The binder covered a surface of Tropinone reductase-like 2, from Actinomycetota, where a strand available for backbone pairing lay beside a helix, forming a hydrophobic patch with a charged rim.

Target sequence: MTEFISHRLKDRTAVITGGGSGIGLATAKRFASEGANVVIADIDPAAGEAAAAAVDGIFVKVNVTDEQEVIDLFAAAKSHYGSVDIAFNNAGISPPDDASILDTESTPGAGSRRST

Starting minibinder, 72 residues: SPYVNLTIVDKKPDDYRPVIELTADAILAAYGQAGRPRLRARIVAGMRRELARNGNTIPFRMRRPDDPNADN

In silico complex, binder last:
Amino acid sequence: MTEFISHRLKDRTAVITGGGSGIGLATAKRFASEGANVVIADIDPAAGEAAAAAVDGIFVKVNVTDEQEVIDLFAAAKSHYGSVDIAFNNAGISPPDDASILDTESTPGAGSRRST
Amino acid sequence: SPYVNLTIVDKKPDDYRPVIELTADAILAAYGQAGRPRLRARIVAGMRRELARNGNTIPFRMRRPDDPNADN
């Protein structure tokens, strides 16, 4: 059997918060299809475990509003894959910068108040 | 509304172009907007500008476009 596989992210490790659904899951799948090692971070273990299985990666349950859990997430990713090269922070807090690629509805400086 | 911050932690030369392009493709697919080359080009250009401005971080916000699957 011969497979043609693109490898634009071979040997890269991506941590994707909110990776169990929506944009995070779509990103995880696309990165994995390009050879990336993917760490799915999500508060929902059912969605997160399913997503990790789908991309042949690992799942870490995390509440991104808890800074220590985020620290532990990155430590686990580095421990498992040896590096973290890409961080996709998709879960639920305002970025420090309002530069919108599409558009914005966020309230700047709202802070982290909700787990995802 | 979802907030996204893409950070390229490993600053190896030329490694981030595929990250930007693949992220744009994933965003469009998630919003049911695949097959829109002008929108894709705008997203990619915005991400490249933010990367140049910030060095290794591309902050951006998503407003869900009129996506038939927005309620999923």

All structures and binding changes described here were computed, not observed. Each candidate was built on the baseline, the best design up to that point, and compared with it. Residues belong to the binder unless marked as the target's.

## Candidate 1: N5I/I8T/R61M

In the first strand, N5 paired its backbone with target N89, and I8 grazed target D85. R61, in the second strand, made a backbone hydrogen bond to target S100. Predicted affinity after N5I/I8T/R61M stood far below that of the baseline. The variant could not be placed reliably on the target, so no contacts explained the loss.

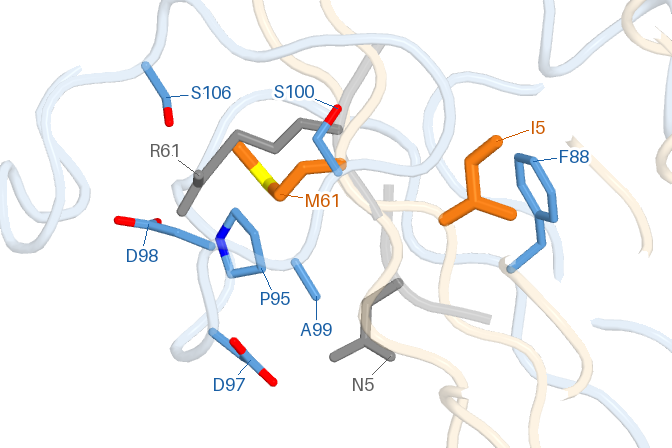
N5I and R61M laid onto the baseline pose near target F88, P95 and S100, with old side chains gray, new ones orange and target residues blue. Dashes in these pictures mark polar contacts in a single prediction; a bond that most other predictions lack is treated as absent in the text.

## Candidate 2: R42P/I58T

Neither R42, in the second helix, nor I58, in the second strand, had a lasting target contact. Variant R42P/I58T was predicted to be strongly affinity-lowering. No dependable pose emerged. Proline disrupts helices and threonine is less hydrophobic than isoleucine, so the binder's own fold may have suffered.

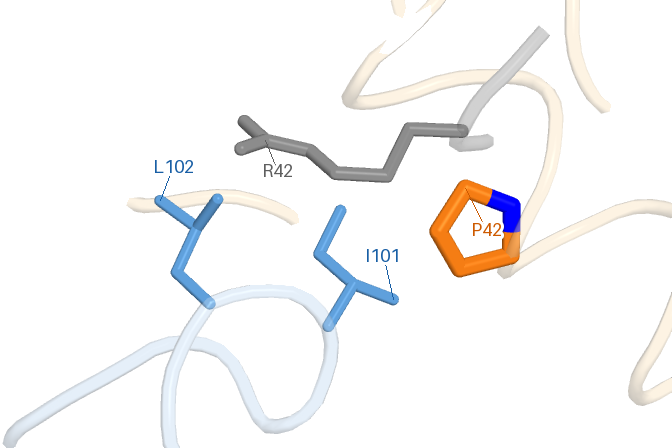
R42P, with target I101 and L102.

## Candidate 3: K12R/D14E

Loop residue K12 brushed target R12, while D14, in the first helix, had no regular partner. In this binder, K12R/D14E greatly boosted predicted binding and became the baseline. E14 formed a salt bridge with target R12, probably thanks to glutamate's extra reach, and binder R12 lay against the same arginine despite their like charges. Elsewhere, I27 replaced Y31 against target I23. Neither mutation was tested alone.

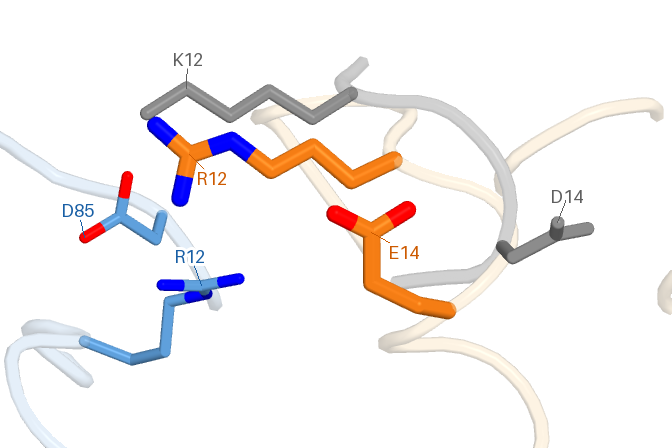
K12R and D14E, with target R12 and D85.

## Candidate 4: I8T/A30I

I8 lay at the fringe of target D85, and A30, in the first helix, rested on target I23. The binder was altered by I8T/A30I, and its modelled grip loosened sharply. I30 spread across target G22, I23 and A26, but the pose shifted and V9 lost target I86. The larger side chain may have displaced the helix, although I8T, shared with candidate 1, was equally suspect.

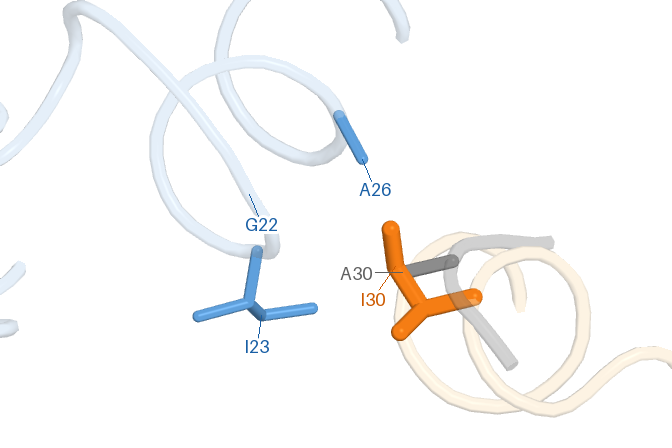
A30I by target G22, I23 and A26, with the old binder laid onto the new pose.

## Candidate 5: E14D/I27A

E14 held the salt bridge to target R12, and I27, farther along the helix, touched target I23. E14D/I27A, when placed in the baseline, shifted predicted binding very unfavorably. D14 lost the bridge, A27 still reached target I23, and the binder moved. This fitted a need for length at position 14, though reduced hydrophobic bulk at 27 could also have contributed.

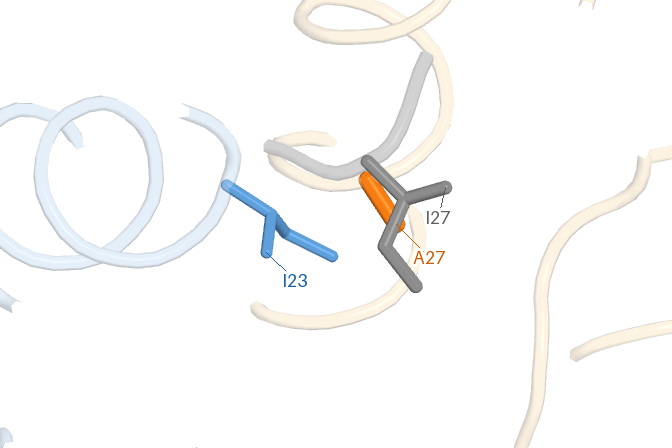
I27A, with target I23.

## Candidate 6: V9I/D10I/Q33L

V9 and D10 both made backbone hydrogen bonds with target D85. D10 also bridged to target R12, but sat close to the like charge of target D85. Loop residue Q33 had no steady partner. Predicted affinity after V9I/D10I/Q33L stood above that of the baseline, and all three mutations were carried forward.

The binder took a different pose, with its strand pairing moved by two residues. I9 now paired with target A87 and nestled against target A87 and L102, while K11 took over target D85. I10 made only glancing contacts and L33 no lasting ones. Relief of charge repulsion and the new hydrophobic packing were both plausible causes.

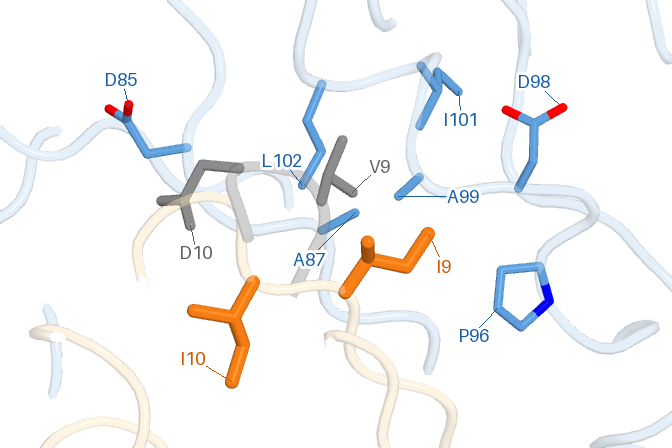
V9I and D10I by target D85, A87 and L102, with the old binder laid onto the new pose.

## Candidate 7: K11R/L22W/I27Y

K11 paired with target D85, L22 sat mid-helix among target L9, R30, F31 and E34, and I27 met target I23. Variant K11R/L22W/I27Y was computed to be strongly affinity-lowering. R11 added a salt bridge to target D85, W22 also reached target R8, and Y27 stayed on target I23. However, the pose shifted and V4, P18 and E21 each lost a contact, suggesting that the bulky rings fitted at their neighbors' expense.

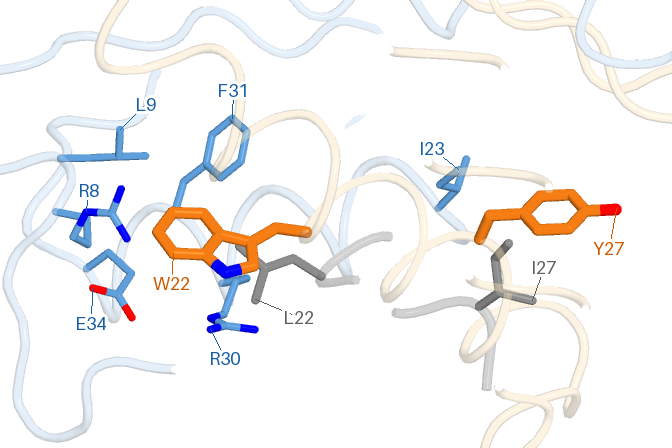
L22W and I27Y, with target L9, I23, R30, F31 and E34.

## Candidate 8: I9Y/D15W/P18E

I9 lay against target A87 and L102. In the first helix, D15 bridged to target R12 and P18 covered target R8 and L9. In this binder, I9Y/D15W/P18E reduced predicted binding. The pose moved, and Y9 kept its backbone pairing but lost target L102. W15 leaned on target R12 and D85 without a salt bridge, and E18 lost target L9. Any of these losses might have mattered.

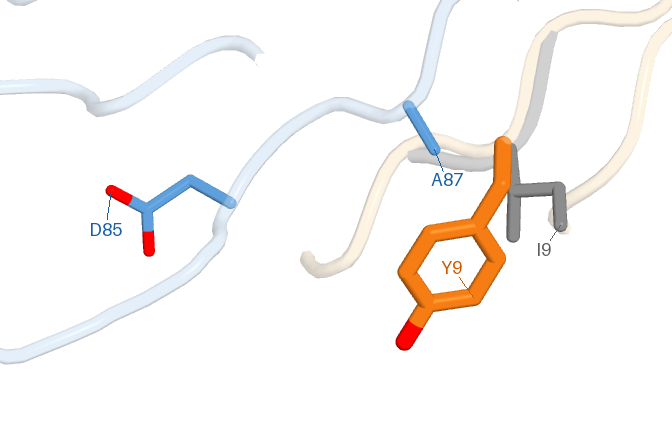
I9Y by target D85 and A87, with the old binder laid onto the new pose.

## Candidate 9: N5F/V19A/A26L

N5 skimmed target N89 and N90, V19 rested on target I86, and binder A26 faced target A26 and T27. The binder was altered by N5F/V19A/A26L, and its expected grip loosened. F5 stayed peripheral, A19 hardly reached target I86, and L26 extended to target R30, which lost its salt bridge with D25. A gap at 19 or crowding at 26 could account for the decline.

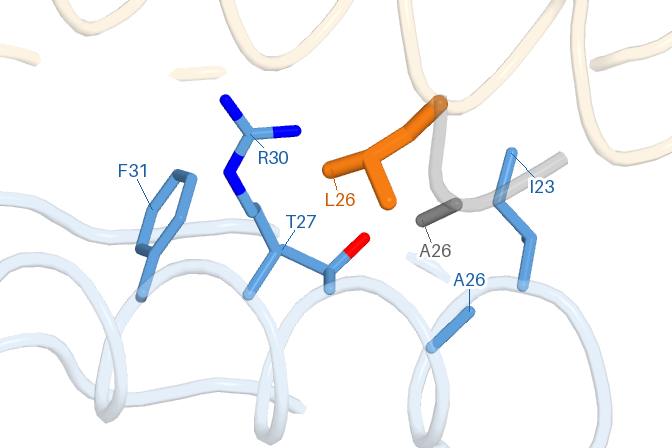
A26L, with target A26, T27 and R30.

## Candidate 10: D15S/D25L

The helix residues D15 and D25 formed salt bridges with target R12 and R30, respectively. D15S/D25L, when placed in the baseline, left predicted binding where it was, and was not kept. S15 only brushed target L9 and R12, while L25 lay along target R30. Either the bridges contributed little or the new packing compensated.

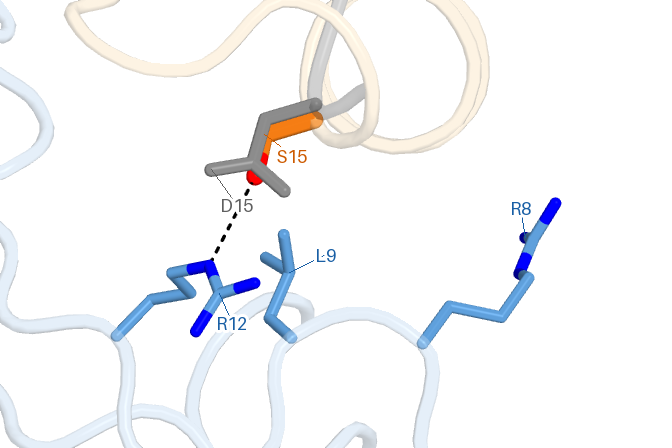
D15S, with target R8, L9 and R12.

## Candidate 11: P18I/A26S

P18 touched target R8 and L9, and binder A26 touched target A26 and T27. Computed affinity after P18I/A26S stood level with that of the baseline, which was retained. Both positions kept their partners, and S26 added hydrogen bonding to target T27, while D25 lost its salt bridge. Serine was apparently small enough to fit, but its bonds may only have replaced those to water.

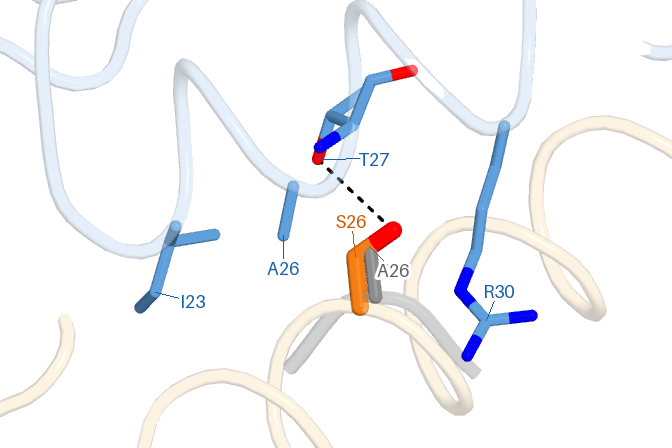
A26S, with target A26, T27 and R30.

## Candidate 12: L22W/D25K/R61N

L22 lay among target L9, R30, F31 and E34, D25 bridged to target R30, and R61 no longer had a stable contact. Variant L22W/D25K/R61N was predicted to be strongly affinity-lowering. W22 exchanged target L9 for target R8, and neither K25 nor N61 engaged the target. Because D25L had been tolerated, tryptophan's bulk or repulsion between K25 and target R30 seemed likelier causes than the missing bridge.

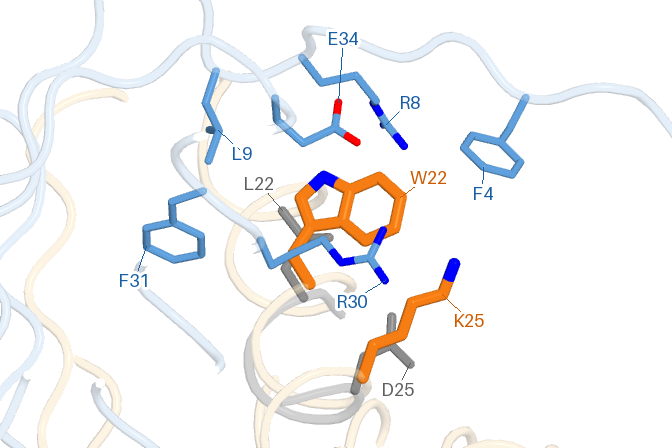
L22W and D25K, with target R8, L9, R30, F31 and E34.

## Candidate 13: P18Q/E21W

P18 rested on target R8 and L9, and E21, one turn along, bridged to target R8. In this binder, P18Q/E21W did not appreciably alter modelled binding, and the baseline stayed. Q18 kept only target R8, and W21 grazed target R8 and R30, suggesting that this bridge too was dispensable.

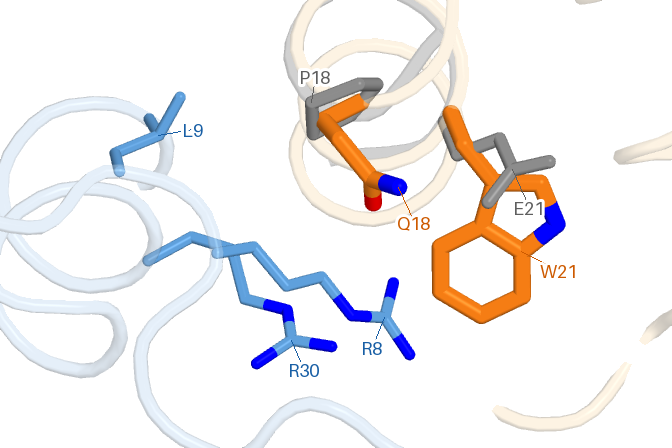
P18Q and E21W, with target R8, L9 and R30.

## Candidate 14: T7L/L22Y

T7 paired with target N89 and touched target P95, while L22 occupied its site around target F31. The binder was altered by T7L/L22Y. Its predicted grip stayed as it was, and neither mutation was adopted. L7 kept the backbone pairing, and Y22 retained leucine's partners, reached target R8 and hydrogen-bonded to target E34. The site thus seemed to have room for a ring smaller than tryptophan's.

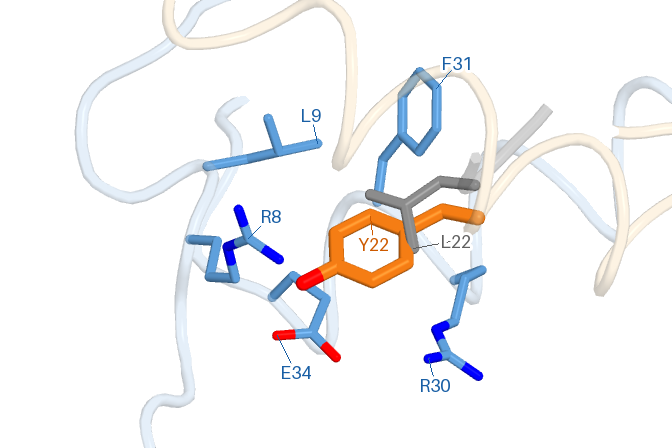
L22Y, with target R8, L9, R30, F31 and E34.

## Candidate 15: D25Q/P59E

D25 bridged to target R30, and P59, in the second strand, had no persistent contact. D25Q/P59E left computed binding about where it was, so the baseline remained. Q25 hydrogen-bonded to target R30 and E59 found no partner. A neutral polar group appeared sufficient beside this arginine.

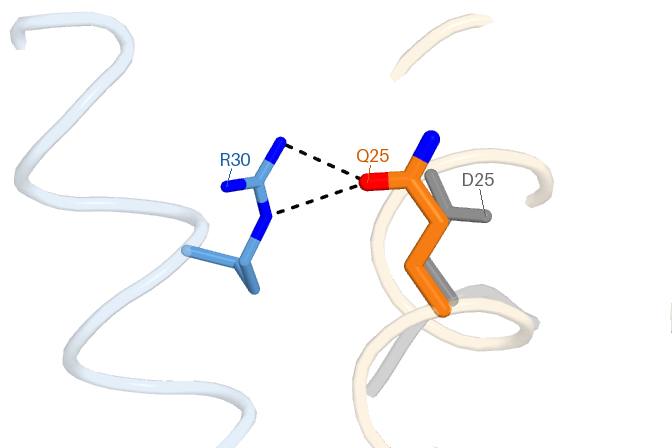
D25Q, with target R30.

## Candidate 16: K11H/E21R

K11 paired with target D85, and E21 bridged to target R8. Predicted affinity after K11H/E21R stood level with that of the baseline, which was kept. The pose shifted, R21 disengaged and I9 lost target L102. H11 preserved the backbone bond, which probably mattered more there than side-chain charge.

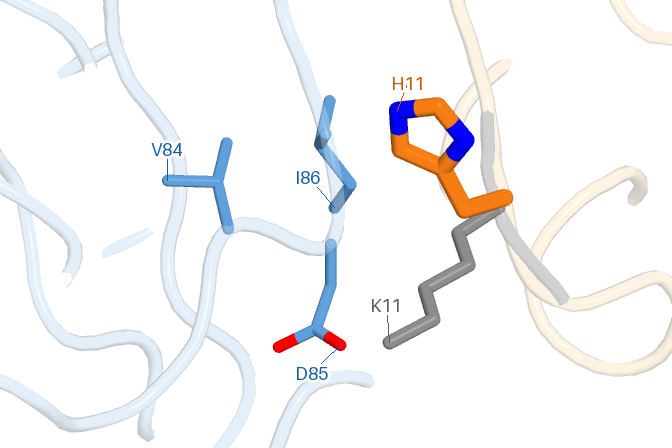
K11H by target V84, D85 and I86, with the old binder laid onto the new pose.

## The design and the target's preferences

Candidate 6 was best overall. It carried V9I/D10I/K12R/D14E/Q33L and was predicted to bind far better than the start, with a confidently modelled interface.

Final sequence: SPYVNLTIIIKRPEDYRPVIELTADAILAAYGLAGRPRLRARIVAGMRRELARNGNTIPFRMRRPDDPNADN

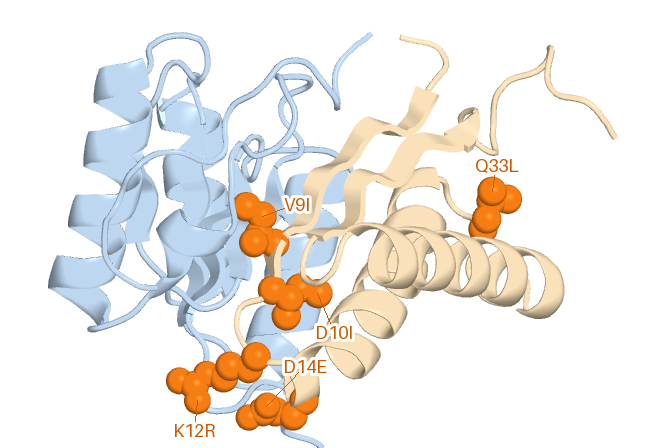
The final complex, with the target pale blue, the binder pale orange and side chains that differ from the start as orange spheres.

The predictions favored a first strand and adjoining loop that paired through positions 7, 9 and 11 with target N89, A87 and D85. The preferred design had isoleucines at 8 to 10, with arginine at 12 and glutamate at 14 facing target R12. Along the first helix, it used valine at 19 against target I86, leucine at 22 (tyrosine was tolerated), isoleucine at 27 against target I23, and small residues at 26 and 30. The salt bridges from 15, 21 and 25 appeared replaceable, as did the proline at 18.

Because mutations always came in groups, the warnings remained inferences. The predictions disfavored designs with threonine at 8, tyrosine at 9, alanine at 19, tryptophan at 22, lysine at 25, much smaller or larger side chains at 27, added hydrophobic bulk at 26 or 30, or proline within the second helix.